User: The target is Adipose-secreted signaling protein from Lophotrochozoa.

Target sequence: MAEASSHHKVRFEAVAVESHESDIVLMYADSRVDVHLGFLQINRHYELNFAIKDDLGEDLNFDPLQNLHARIMSYEPSEDGEGHNLVVEFHAHREKLIQERISVRGQAHPDKHLDIVLHARVLGKGKGTPALKNGIKCQQVDEDNDSDVTDWQGFD

Starting minibinder: RRRLRRRRRRLMERYWRRIVRAARRGAEEGDSHEAIQRILERLYPEFDRELDAIEAEAAAEAQ

Backbone model:
Amino acid sequence: MAEASSHHKVRFEAVAVESHESDIVLMYADSRVDVHLGFLQINRHYELNFAIKDDLGEDLNFDPLQNLHARIMSYEPSEDGEGHNLVVEFHAHREKLIQERISVRGQAHPDKHLDIVLHARVLGKGKGTPALKNGIKCQQVDEDNDSDVTDWQGFD
Amino acid sequence: RRRLRRRRRRLMERYWRRIVRAARRGAEEGDSHEAIQRILERLYPEFDRELDAIEAEAAAEAQ
Repeated sequence: MAEASSHHKVRFEAVAVESHESDIVLMYADSRVDVHLGFLQINRHYELNFAIKDDLGEDLNFDPLQNLHARIMSYEPSEDGEGHNLVVEFHAHREKLIQERISVRGQAHPDKHLDIVLHARVLGKGKGTPALKNGIKCQQVDEDNDSDVTDWQGFD
Repeated sequence: RRRLRRRRRRLMERYWRRIVRAARRGAEEGDSHEAIQRILERLYPEFDRELDAIEAEAAAEAQ
């Protein structure tokens, strides 16, 4: 009981893990949270909904284009006041292990930052359909765009 | 084949359980973030090797 209060007074001095087999894994250390998404499929865009713990204050400051494959689409302070709920778009653009970093700062505390590092093992075409963890939805599949050749009939 | 899809799924489930357990155990034992990350990063190449083996076996059986 009393042990939890002492760890909450320091920013991630010891590794803290939030996990459940049906959920993603968050691992906190220092000014970094590693978010393990599990297995995803190549050439898909996923919407990630998850909460992080942070002390950045309610308003965040970040470059929305810092990472074209992992983008914060929206955020709001958590109801318990301990961090933020994030909506992130993640593009599984490469096979095997992908690591994508998003850096954010507190708007009221510009010296406080957090690196959010997303980890996924991306399956190539035909390598199976993974069961997505809670908070992950497939939004869009990249497509071969055959329509880009629809008006080329003038090759005569 | 249906058997190939089942083996892949079971492999993914087994490795995810290993990832979760490794992260929890490392944190409980007070291991450093770097040590835990190193363990997790080694599990993915092991998964890749087993997936390759399953697919090679399935390809040989299709002959």

Expert: All structures and outcomes here are computed predictions, untested by experiment.

User: The first trial is Arg24→Gln/Tyr44→Phe in the binder. Arg24, on helix 1, hydrogen-bonds to target Ser19, and Tyr44, on helix 2, rests against target Leu97 and Arg121. What happens?

Expert: Predicted binding is weaker, so the starting design remains the baseline. Phe44 keeps both neighbors, but Gln24 has no lasting contact and the binder shifts position. The lost hydrogen bond or the missing tyrosine hydroxyl could be responsible.

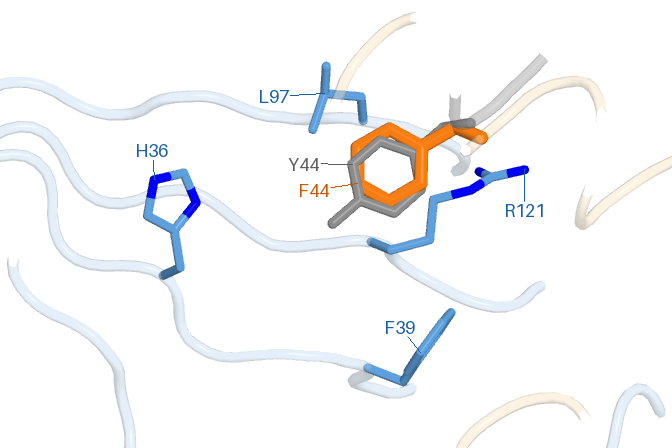
Tyr44→Phe near target His36, Leu97 and Arg121, with the old side chain gray, the new one orange and target residues blue. Dashes in these pictures mark polar contacts in a single prediction; the text goes by what most predictions agree on, which may be fewer bonds.

User: What about Trp16→Arg? This helix 1 tryptophan hydrogen-bonds to the backbone of target Glu21 and touches the target's Ile24, Val25, His36, Gly38 and Lys133.

Expert: The predicted loss is large, and the replacement is dropped. The binder can no longer be placed reliably. Arginine can donate hydrogen bonds, but it probably cannot fill a partly nonpolar site as the broad indole ring does.

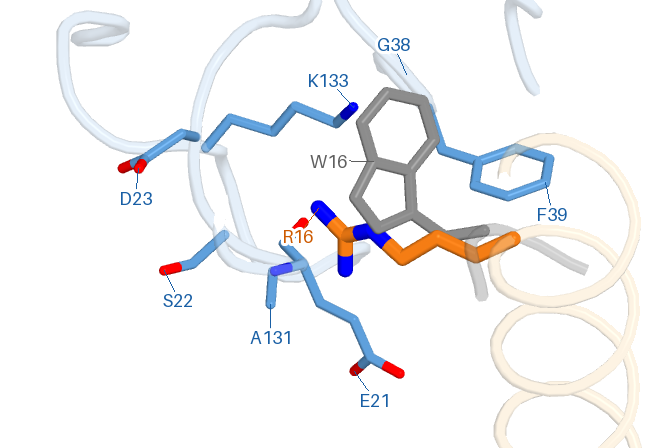
Trp16→Arg with target Glu21, Gly38, Phe39 and Lys133.

User: And Ala23→Tyr/His33→Tyr? Ala23 on helix 1 touches target Val17. His33 on helix 2 lies against target Met27, Ala29 and Arg32 and hydrogen-bonds to target Asp34.

Expert: Predicted affinity falls sharply, and the baseline stays. No dependable arrangement of the complex emerges. Either larger ring might crowd the interface, and the bond to Asp34 may be lost, but the two effects cannot be separated.

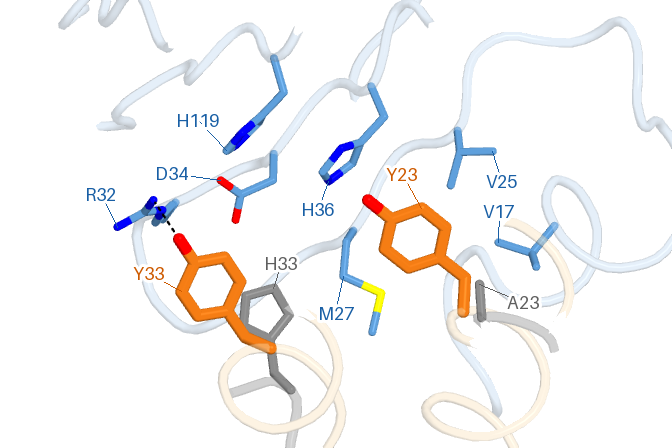
Ala23→Tyr/His33→Tyr with target Val17, Met27, Arg32 and Asp34.

User: How does Arg8→Leu/Met12→Pro fare on helix 1? Arg8 hydrogen-bonds to the backbone of target Gly126 and leans on target Lys127. Met12 meets the target's Phe39, Leu123 and Pro130.

Expert: This design is predicted to bind more tightly and becomes the baseline. Leu8 only grazes Gly126 and Lys127, Pro12 retains Phe39, and binder Tyr15 now reaches Phe39 too. Removing a positive charge beside Lys127 may help, or proline may reshape the helix to bring Tyr15 in. Neither replacement can be credited alone.

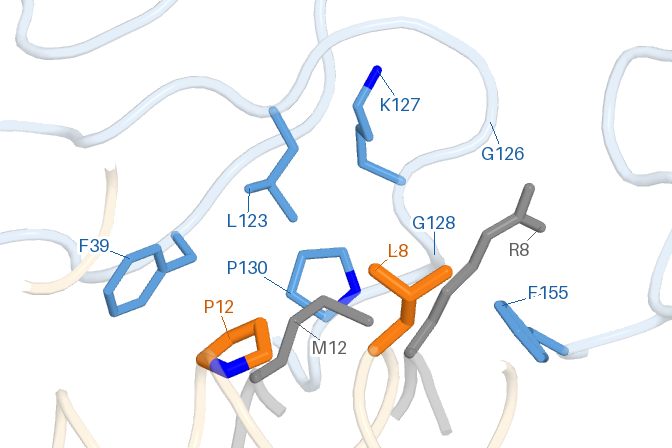
Arg8→Leu/Met12→Pro with target Phe39, Leu123, Gly126, Lys127 and Pro130.

User: What does Phe47→Lys do? That helix 2 ring sits against target Phe39, Arg121 and Leu123.

Expert: It brings a large predicted loss and is discarded. Where the binder sits becomes uncertain. Lysine would put a charge against two hydrophobic residues and beside the positive Arg121, probably a poor substitute for the ring.

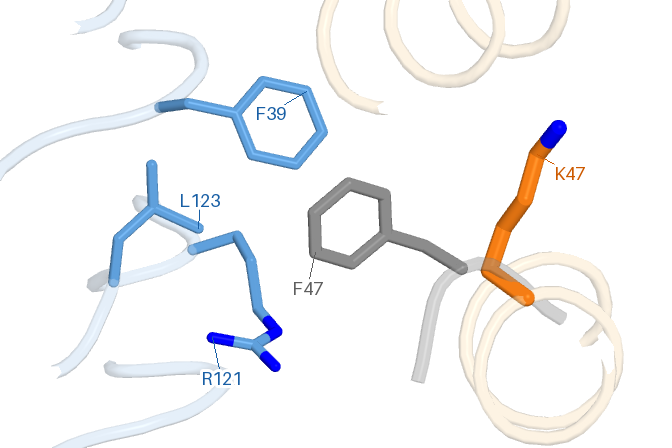
Phe47→Lys, laid onto the earlier design's pose, with target Phe39, Arg121 and Leu123.

User: And Phe47→Val, starting from the same ring and the same three target neighbors?

Expert: Predicted binding is again far weaker, so Phe47 stays. This variant also lacks a reliable placement. Valine is nonpolar but short and less suited to a helix. Together, the two trials suggest that this site needs size, and perhaps aromatic shape, as well as hydrophobicity.

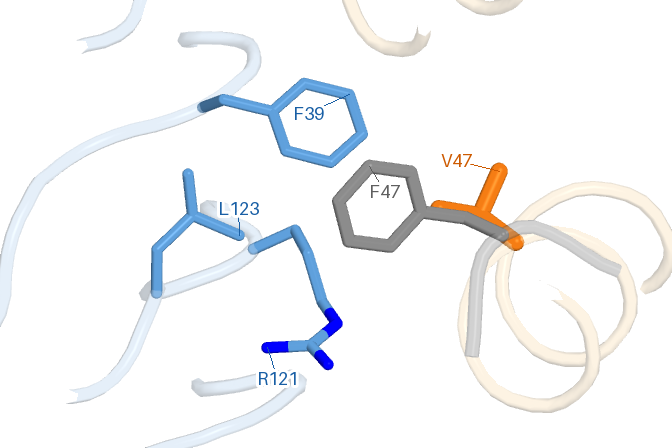
Phe47→Val with target Phe39, Arg121 and Leu123.

User: What about Arg24→His/Leu51→Trp? In the baseline, Arg24 now rests on target Val17, while Leu51 on helix 2 just brushes target Arg121 and Lys127.

Expert: The pair is predicted to bind more weakly and is not kept. His24 touches target Val17 and Ser19, and Trp51 settles against target Leu123 and Lys127. These fuller contacts do not explain the loss. Both trials replacing Arg24 lose ground, though each includes a second change.

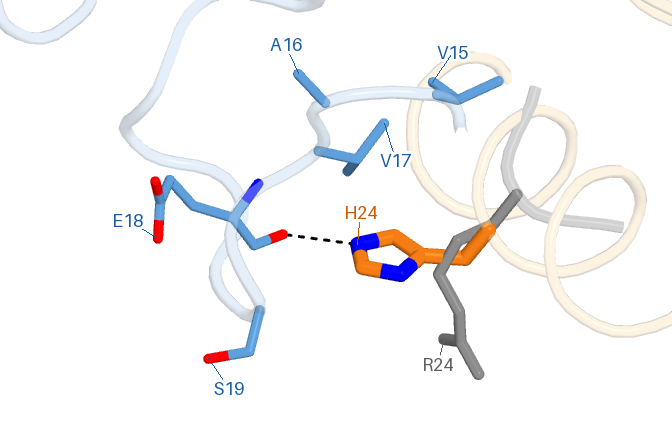
Arg24→His with target Val17, Glu18 and Ser19.

User: Next is Asp48→Tyr on helix 2, where the aspartate forms a salt bridge with target Arg121. What is predicted?

Expert: A steep fall in predicted affinity, so Asp48 is retained. The complex has no trustworthy geometry. Tyrosine removes the charge that complements Arg121 and adds bulk, and both may matter.

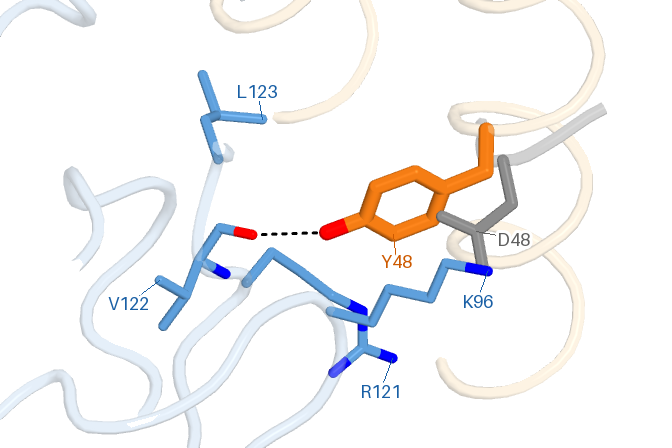
Asp48→Tyr with target Lys96, Arg121 and Leu123.

User: How about Trp16→Arg/Arg21→Lys on helix 1? Trp16 still holds its backbone hydrogen bond and broad contacts around target Glu21, Ile24 and Val25. Binder Arg21 only skims target Glu21.

Expert: The design is predicted to bind far more weakly, and the baseline stands. Once more the binder has no clear position. Trp16→Arg alone did the same earlier, so it is the likely cause, and little can be learned about Lys21.

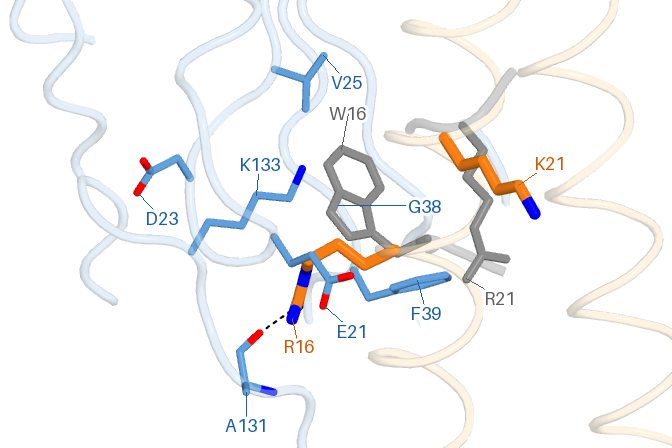
Trp16→Arg/Arg21→Lys with target Glu21, Val25, Gly38 and Lys133.

User: What comes of Arg1→Ser/Arg9→Glu? Arg1 is at the binder's unstructured tip and Arg9 is on helix 1. Neither has a lasting target contact.

Expert: Predicted affinity rises, and both replacements enter the baseline. Ser1 stays free of the target, while Glu9 hydrogen-bonds to the backbone of target Thr129. That bond might contribute, as might reduced repulsion within the binder's arginine-rich start, but the trial isolates neither.

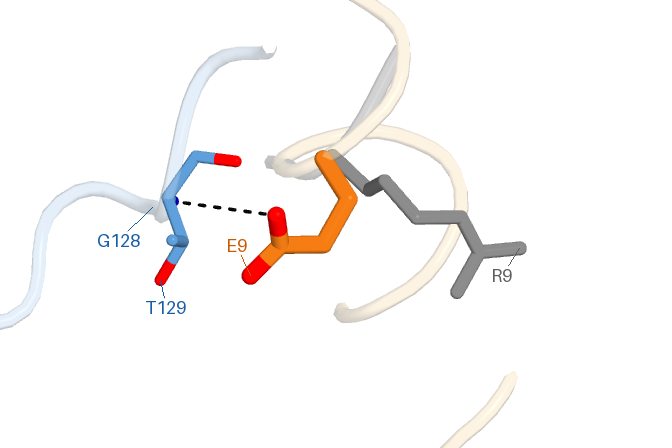
Arg9→Glu with target Gly128 and Thr129.

User: And Pro45→Gly? This helix 2 proline makes no regular contact with the target.

Expert: There is a predicted gain, making this the baseline. Gly45 makes no regular contact either, so any explanation is indirect. Glycine restores a backbone NH and adds flexibility, which may let the neighboring binder residues Tyr44, Phe47 and Asp48 settle better.

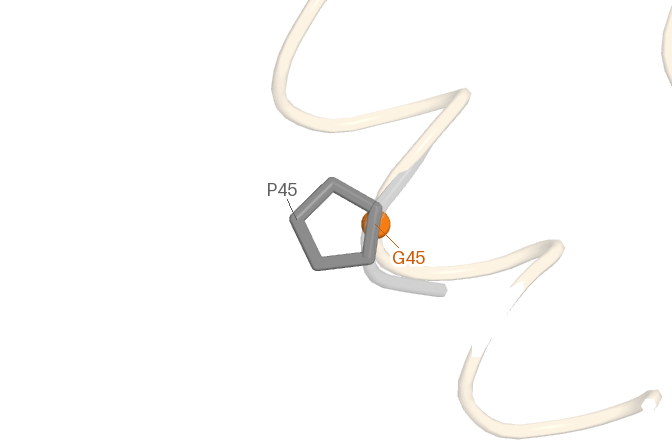
Pro45→Gly, with no target residue close enough to be drawn.

User: What does Arg21→Ala do, given that this helix 1 arginine is only in marginal contact with target Glu21?

Expert: Predicted binding is essentially unchanged, and the baseline keeps Arg21. Alanine loses that contact at no evident cost, suggesting that these opposite charges contribute little to the interface.

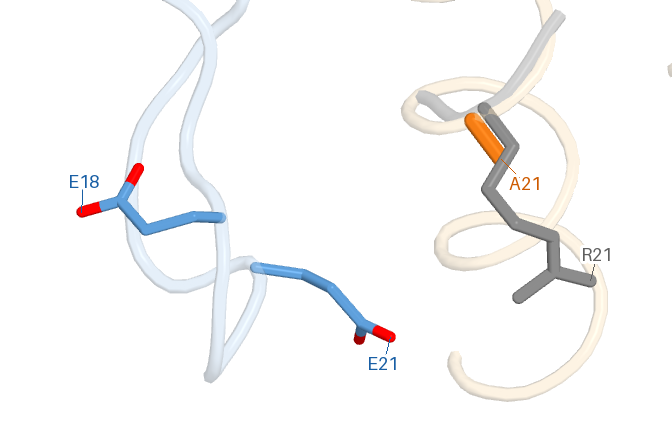
Arg21→Ala with target Glu18 and Glu21.

User: How does Leu8→Tyr/Val20→Ile fare on helix 1? Leu8 now lies against target Lys127, and Val20 against target Glu21.

Expert: The predicted loss is large, and neither is carried forward. Tyr8 hydrogen-bonds to the backbone of target Lys127 and Gly128 and touches the target's Lys127 and Phe155, while Ile20 stays on Glu21. The contacts offer no explanation, and either enlargement could be responsible.

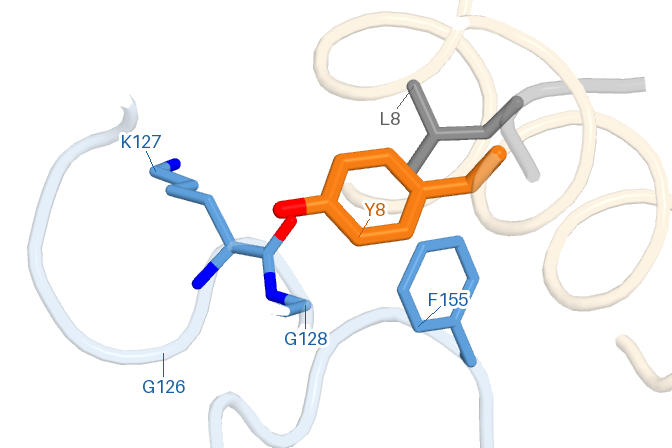
Leu8→Tyr with target Lys127, Gly128 and Phe155.

User: What about Ala27→Leu/Gln37→Arg? Binder Ala27 on helix 1 grazes target Phe12, and Gln37 on helix 2 rests on target Met27.

Expert: Predicted affinity holds about level, so the baseline stays. Leu27 lightly touches target Val15 and Met27, and Arg37 ends up near the like charge of target Arg32. Both positions may be tolerant, or small opposing effects may cancel.

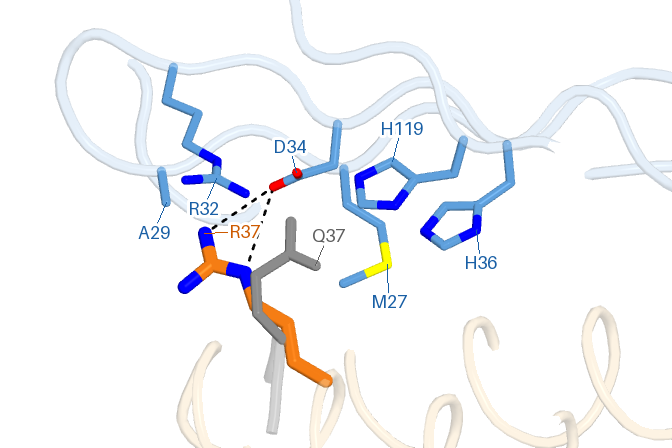
Gln37→Arg with target Met27, Arg32 and Asp34.

User: And Glu13→His/Ala23→Ser on helix 1? Glu13 forms a salt bridge with target Lys133 but also sits near the negative target Glu21. Ala23 now touches target Phe12.

Expert: There is no clear predicted gain or loss, and the pair is not adopted. His13 just reaches Glu21, and Ser23 brushes target Val25 and Met27. Giving up an attraction and a repulsion together may roughly balance at position 13, while serine is probably small enough to fit at 23.

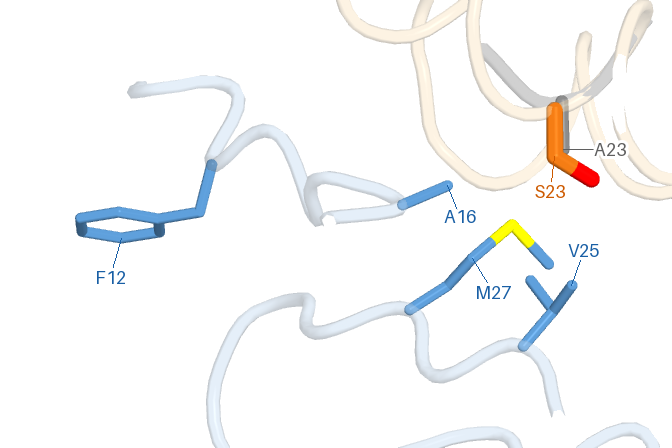
Ala23→Ser with target Phe12, Val25 and Met27.

User: What happens with Glu9→Arg/Pro12→Glu on helix 1? In the current baseline Glu9 has no persistent contact, and Pro12 sits against target Phe39 and Pro130.

Expert: Predicted binding is weaker, so the baseline is retained. Arg9 hydrogen-bonds to the backbone of target Thr129, Glu12 keeps both of proline's neighbors, and binder Glu13 loses its salt bridge to target Lys133. That loss, or a charge against two nonpolar rings, may be the cost. The Thr129 bond appears in both a gain and a loss, so it seems a poor guide.

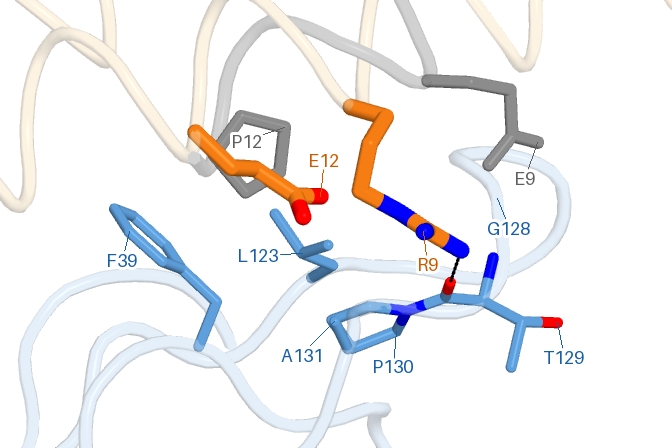
Glu9→Arg/Pro12→Glu with target Phe39, Thr129 and Pro130.

User: Which design comes out best overall?

Expert: The one carrying Arg1→Ser/Arg8→Leu/Arg9→Glu/Met12→Pro/Pro45→Gly. It is predicted to bind far more tightly than the start, and its interface is modelled with confidence.

Its sequence is: SRRLRRRLERLPERYWRRIVRAARRGAEEGDSHEAIQRILERLYGEFDRELDAIEAEAAAEAQ

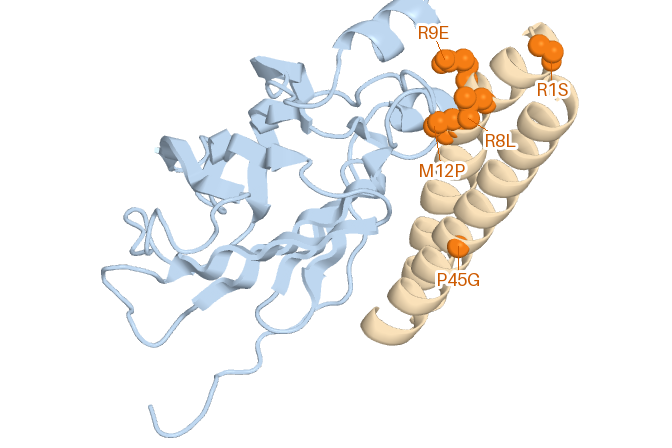
The whole final complex, with the target pale blue, the binder pale orange and side chains that differ from the start as orange spheres.

User: So what does this target want from a binder?

Expert: The predictions favor keeping three binder residues above all. Trp16 offers a broad ring to target Ile24, Val25 and His36, plus a hydrogen bond to the backbone of target Glu21. Phe47 supplies a large aromatic group for target Phe39, Leu123 and Arg121, and Asp48 pairs its negative charge with that same arginine.

Less certainly, since they were changed only in pairs, the predictions favor binder His33 bonding to target Asp34, Tyr44 bonding to target His36, Arg24 left in place, and nonpolar residues at binder positions 8 and 12, facing target Lys127 and Phe39 respectively. The predicted gains come from around the three anchors, with fewer arginines at the binder's start and glycine replacing proline at 45. Binder positions 13, 21, 27 and 37 appear more forgiving.

The predictions argue against a positive charge at binder position 16 or 47, a small side chain at 47, and trading the acid at 48 for a ring. They also discourage adding bulk just to make contacts, since every trial that introduces tyrosine or tryptophan gives a predicted loss.